Client: The target is the single-stranded DNA-binding protein from Intestinibaculum porci.

Target sequence: MNSVQLIGNIATDLTLSKTQNGKDVVRFLLAVNFRDHADFIPVEAWNNLALNVHQYCQKGSKIAVVGYLHQYNTMEEEKRHLHIRVVAMQVDFLSPHVNDILDDEWSDEAEE

Starting minibinder: NNGKEEEERAYEERLMALMESLMHEFPVDLKESGAPENEFNFIISALRVLLEQAKSERVRRFARRQIARAKRLFAREMRRRAQ

Consultant: The structures discussed here are predictions, and every verdict on binding is computed from their interfaces rather than measured.

Client: The first trial makes L18M, N38K and E39K in the binder. What happens?

Consultant: Predicted binding is far worse, so the starting design remains the parent, the best design so far. In the parent, L18 rests on target F40, N38 hydrogen-bonds to the backbone of target T15 and L16, and E39 forms a salt bridge with target R27. Lysine at 39 could repel that arginine, but the variant has no reliable pose, and no single mutation can be blamed.

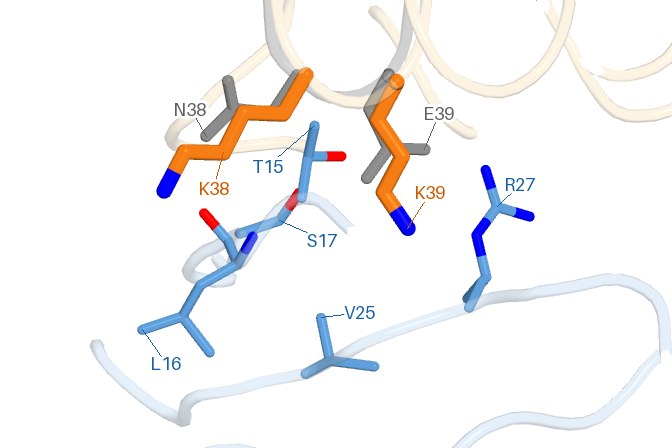
N38K and E39K laid onto the parent's pose near target T15, L16 and R27, with old side chains gray, new ones orange and target residues blue. Here and below, any dashes link polar atoms that lie close in one sampled model; a bond that most other predictions lack is treated as absent in the text.

Client: What about E7Q, Y11K and A46M?

Consultant: They are predicted to diminish binding sharply and are dropped. In the parent's first helix, E7 pairs with target R35, while Y11 lies against target H37 and hydrogen-bonds to the backbone of target A38. In the second helix, A46 sits against target L29, where methionine may be too large. With no trustworthy pose, the cause stays open.

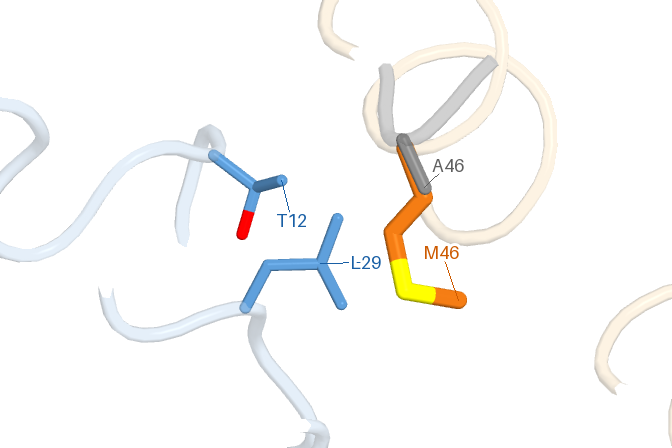
A46M with target T12 and L29.

Client: And L15I alone?

Consultant: The modelled interaction is about as strong as before, so the parent stays. Binder L15 has no consistent target contact. Isoleucine reaches target F40, but that extra packing brings no evident benefit.

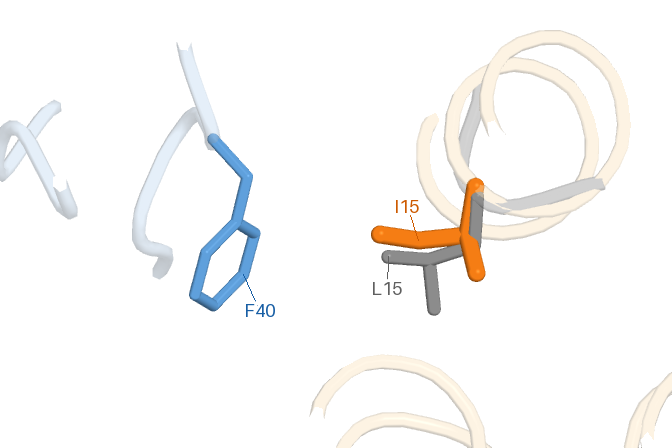
L15I with target F40.

Client: How does R69E fare?

Consultant: Predicted binding is essentially unchanged, and the mutation is not kept. R69, in the binder's third helix, forms a salt bridge with target E76 that glutamate cannot make. Since even a charge reversal is tolerated, that bridge seems dispensable.

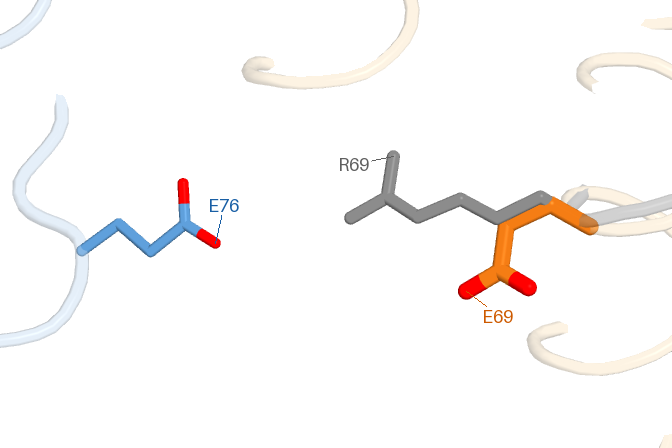
R69E with target E76.

Client: What does G34A do?

Consultant: It is predicted to boost binding, and this becomes the parent. Position 34 lies in the loop between the binder's first two helices. Alanine keeps glycine's backbone hydrogen bond with target K18 and adds packing against that residue. Binder S33 also gains a hydrogen bond to the backbone of target K18, binder E39 gains one to target S17, and binder L18 reaches target P42. The methyl group may both add contact and steady a flexible loop.

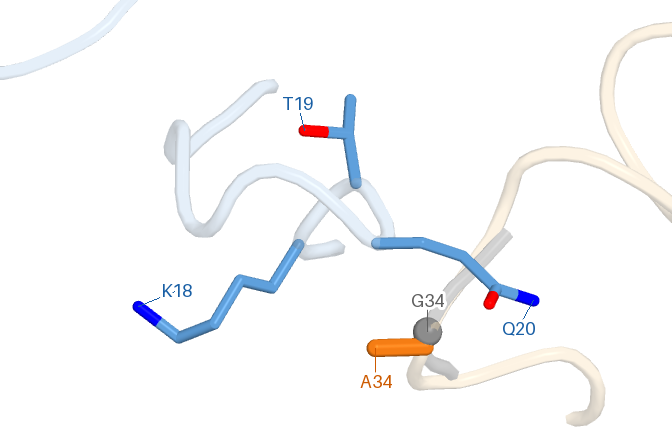
G34A with target K18, T19 and Q20.

Client: What comes of F42Y?

Consultant: The modelled interaction gets stronger, so Y42 is carried forward. In the binder's second helix, either ring lies against target R27 and F28. A hydroxyl could suit the polar surroundings of an arginine, but the contacts are the same and do not explain the gain.

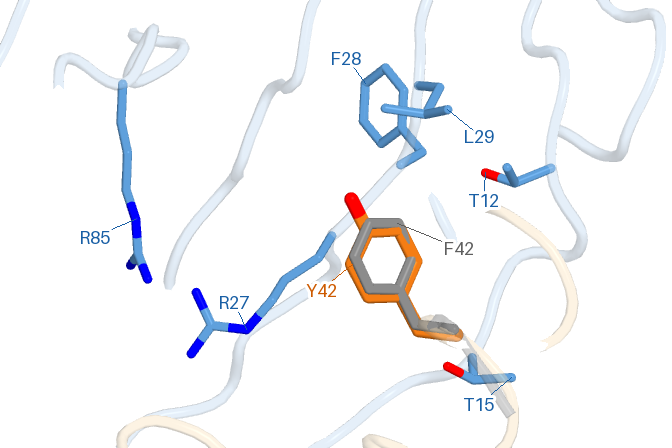
F42Y with target R27, F28 and their neighbors.

Client: Suppose we combine H24R, E25M and P27K in the first helix.

Consultant: Predicted binding holds level, and none is adopted. R24 keeps histidine's packing on target H81 and H83 and adds a salt bridge with target E76. M25 gives up glutamate's hydrogen bond to target Y72 and salt bridge with target R85, but packs against both and against target H83. K27 only grazes target E76, where proline had no lasting contact. Gains and losses may cancel.

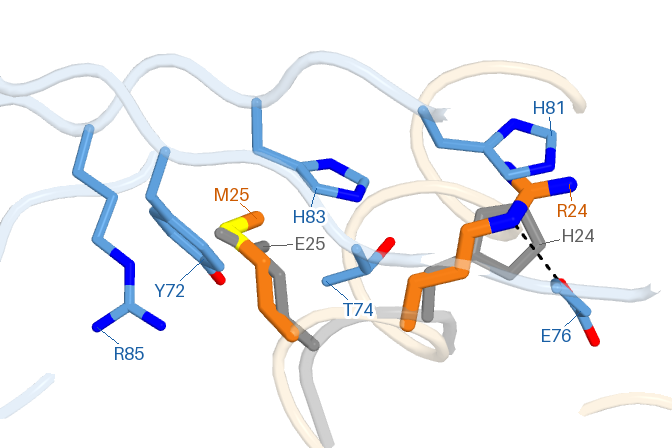
E25M and H24R with target Y72, E76, H81, H83 and R85.

Client: And S21E, E25N and E39M?

Consultant: That variant is predicted to bind far worse and is discarded. Binder E21 hydrogen-bonds to target H83 as serine does, but the shorter N25 loses target Y72 and only brushes H83 and R85. Binder M39 touches target R27, without glutamate's salt bridge to it or hydrogen bond to target S17. Lost reach at 25 and lost charge at 39 are both plausible causes.

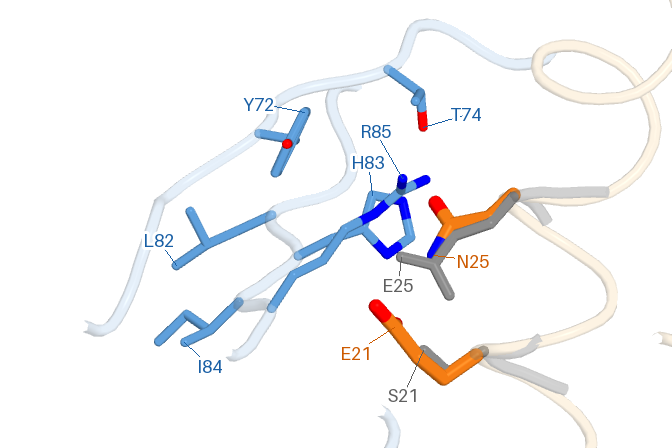
E25N and S21E with target Y72, H83 and R85.

Client: Where do R14L, K31L and N41L leave us?

Consultant: With a weaker modelled interaction and the same parent. Binder L14 loses arginine's faint contact with target D39, position 31 skims target Q20 either way, and L41 packs on target T15, which asparagine only brushes. These modest changes do not account for the decline, though leucines may be poorly suited to such polar neighbors.

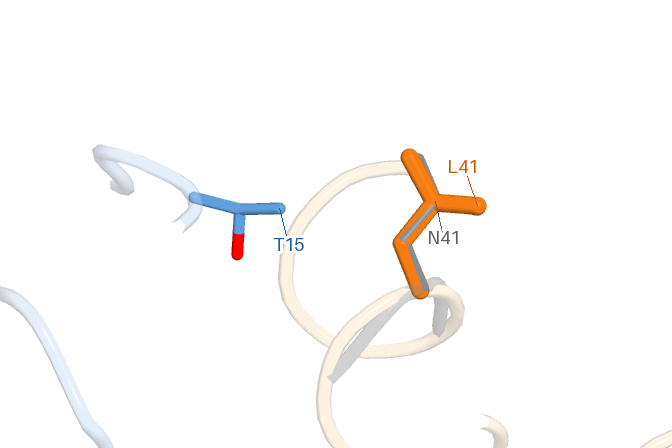
N41L with target T15.

Client: What is the result of S33A, A34T and E39K?

Consultant: Predicted binding falls steeply, so they are set aside. In the binder's loop, A33 loses serine's hydrogen bonds to target S17, K18 and Q20, while T34 still bonds to the backbone of target K18 but packs on Q20 instead. Binder K39 puts a positive charge beside target R27, replacing an attraction with a likely repulsion. Either that or the disrupted loop could be responsible.

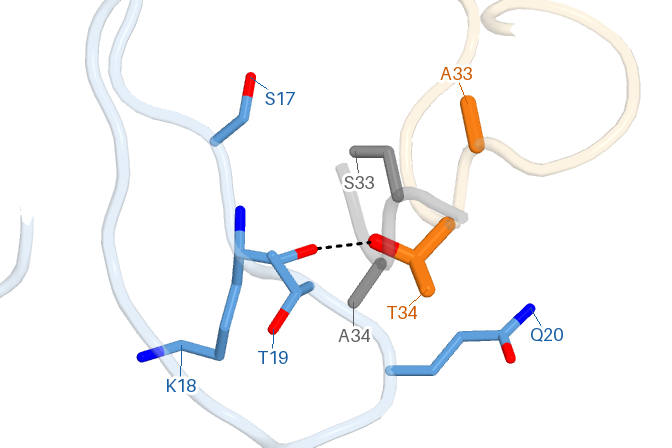
A34T and S33A with target S17, K18 and Q20.

Client: What about L18Y by itself?

Consultant: The modelled interaction gets much weaker, and leucine stays. Binder L18 fits against target F40 and P42, whereas tyrosine makes only glancing contact with them and with target L29 and I41. Farther away, binder S33 loses its hydrogen bonds to target S17 and K18. The bulky ring probably fits this hydrophobic patch badly and shifts the binder.

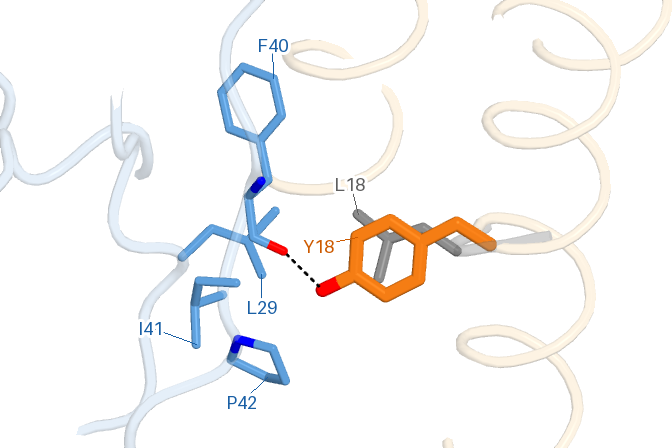
L18Y with target L29, F40, I41 and P42.

Client: How do E25M, D29E and A35K perform together?

Consultant: This variant is predicted to bind better and becomes the parent. Binder M25 packs on target Y72 and H83, giving up glutamate's polar contacts. Binder E29 keeps aspartate's salt bridge with target R27 but not the one with R85, and loop residue 35 touches the target only lightly before and after. Elsewhere, binder S21 gains hydrogen bonds to target R85 and A34 packs on target Q20, though binder V28 leaves target T74. The rearrangement may help, but no mutation can be credited alone, and E25M also appears in an earlier neutral combination.

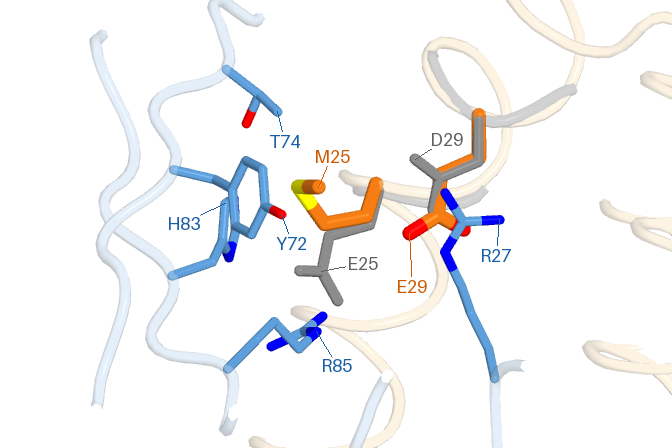
E25M and D29E with target R27, Y72, H83 and R85.

Client: Does K31R change anything?

Consultant: Predicted binding stays much the same, so K31 remains. Both binder residues hydrogen-bond to target Q20 through their backbone, which probably makes the choice between these basic side chains unimportant.

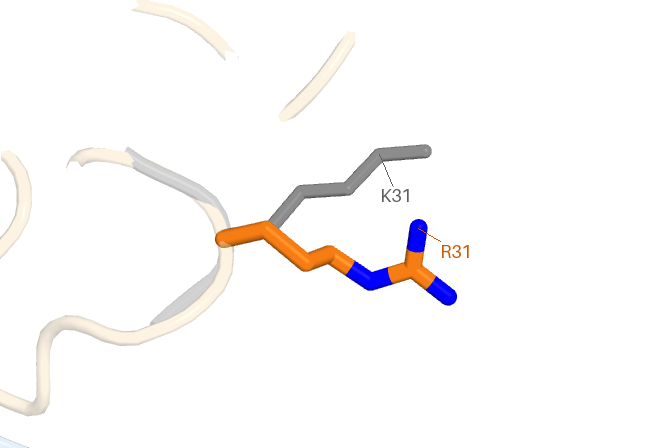
K31R, with no target residue close enough to be drawn.

Client: And L18Q, S21Y and L50V?

Consultant: They are predicted to diminish binding greatly and are not kept. Binder Q18 trades packing on target F40 and P42 for a hydrogen bond to the F40 backbone. Binder Y21 reaches target P42 but forfeits serine's hydrogen bonds to target H83 and R85. The shorter V50 loses leucine's contact with target L29 and F40. Stripping hydrophobic cover from that patch is a likely cost, though the three effects cannot be separated.

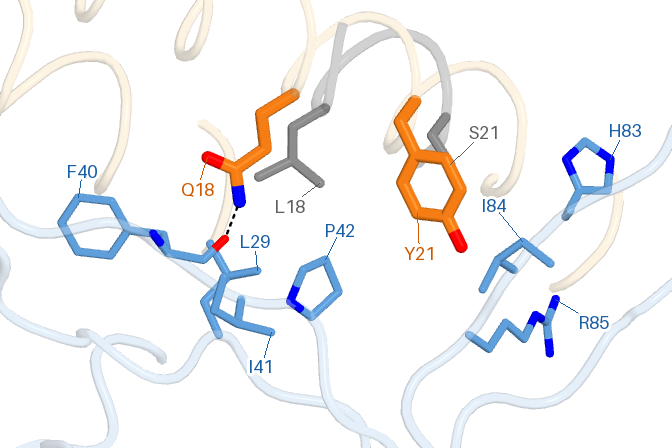
S21Y and L18Q with target F40, P42, H83 and R85.

Client: What happens with E29N?

Consultant: There is no clear change in predicted binding, and the parent stands. Binder N29 still packs on target R27 without the salt bridge, while binder K35 gains contact with target S17 and K18. A negative charge at 29 appears optional.

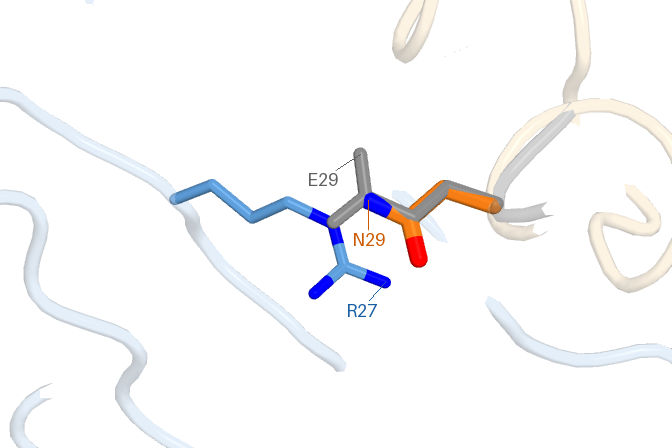
E29N with target R27.

Client: How about V49A?

Consultant: The modelled interaction is about equally strong, so valine stays. From the binder's second helix, V49 packs on target A11 and F40, whereas alanine just grazes target A11 and T12. That packing seems to contribute little.

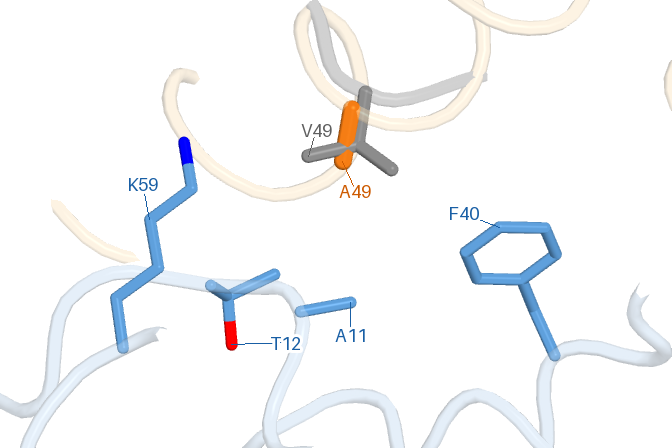
V49A with target A11, T12 and F40.

Client: What does L22Y give?

Consultant: A design predicted to bind worse, which is dropped. Binder L22 lightly touches target L29 and R85, and tyrosine packs more fully on target L29. However, binder S21 and N38 lose their backbone hydrogen bonds to target R85 and T15, respectively. The larger ring may gain its contact by nudging both helices out of place.

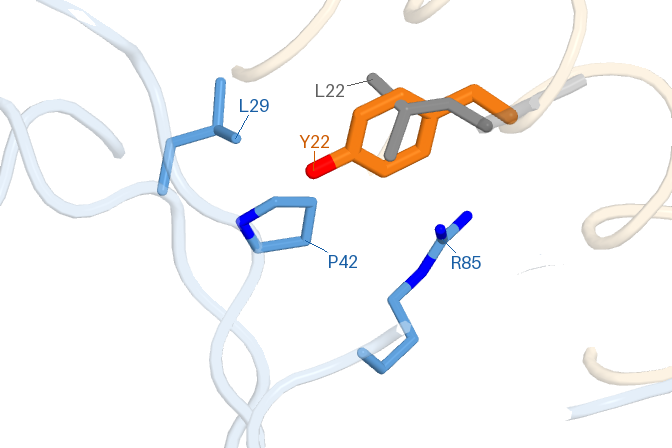
L22Y with target L29, P42 and R85.

Client: And E29W?

Consultant: Predicted binding is neither better nor worse, so E29 is retained. Tryptophan replaces the salt bridge to target R27 with packing on target R27 and R85, as aromatic rings often do with arginines. Binder S21 loses its hydrogen bonds to target R85, which may offset any gain.

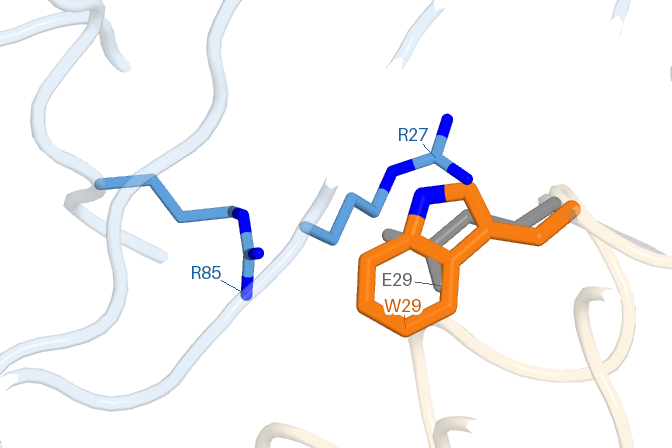
E29W with target R27 and R85.

Client: What about N38W, E39D and V49L?

Consultant: The modelled interaction keeps roughly its strength, and the parent is unchanged. Binder W38 retains asparagine's backbone hydrogen bond to target T15 and packing on T15 and S17, but loses the bond to target L16. Binder D39 preserves both the salt bridge with target R27 and the hydrogen bond to S17. Binder L49 adds target L29 to valine's contacts. Keeping an acid at 39 may be why the combination is tolerated.

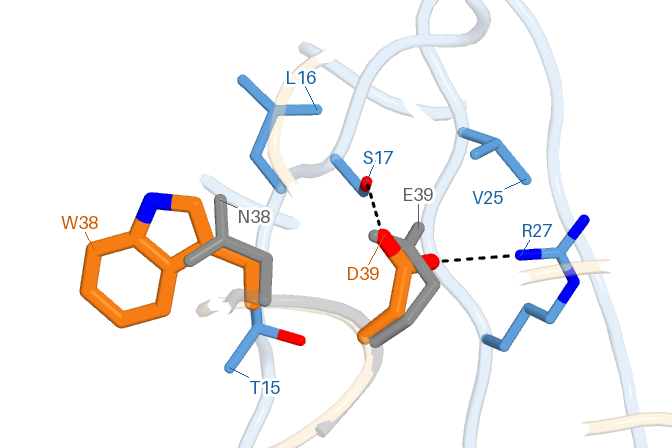
N38W and E39D with target T15, L16, S17 and R27.

Client: Which design is best overall?

Consultant: The one carrying G34A, F42Y, E25M, D29E and A35K. It is predicted to bind far better than the start, with a confidently modelled interface.

Final sequence: NNGKEEEERAYEERLMALMESLMHMFPVELKESAKPENEFNYIISALRVLLEQAKSERVRRFARRQIARAKRLFAREMRRRAQ

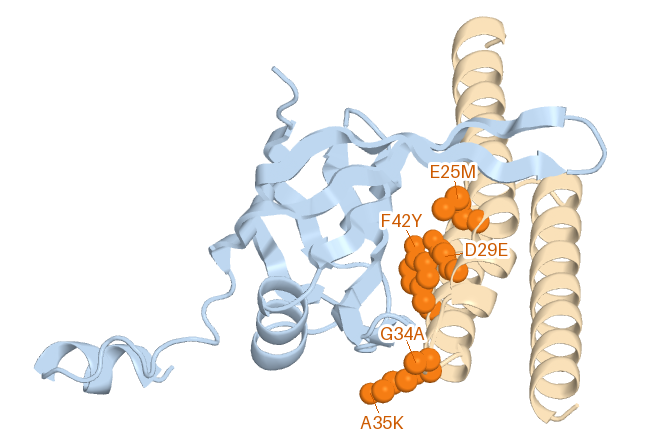
The whole final complex, with the target pale blue, the binder pale orange and side chains that differ from the start as orange spheres.

Client: What does this target want from a binder?

Consultant: The predictions favor hydrophobic side chains that fit closely over target L29, F40 and P42, here the binder's L18, A46 and L50. Leucine at 18 has the most direct support. Beside target R27, they favor tyrosine over phenylalanine at binder position 42, and an acid at 39, since every variant lacking one fares far worse, although always alongside other mutations.

Along target S17 to Q20, they favor a hydrogen-bonded binder loop with alanine at 34, supported by S33. Against target Y72, H83 and R85, the preferred design has a small polar serine at 21 and a long side chain at 25, though neither is tested alone. Binder positions 15, 29, 31, 49 and 69 tolerate the single substitutions tried.

The predictions argue against tyrosine at binder position 18 or 22 and, less directly, against lysine at 39 or thinning the hydrophobic cover of target F40. An added contact is not enough to improve predicted binding, and may come at the expense of hydrogen bonds elsewhere.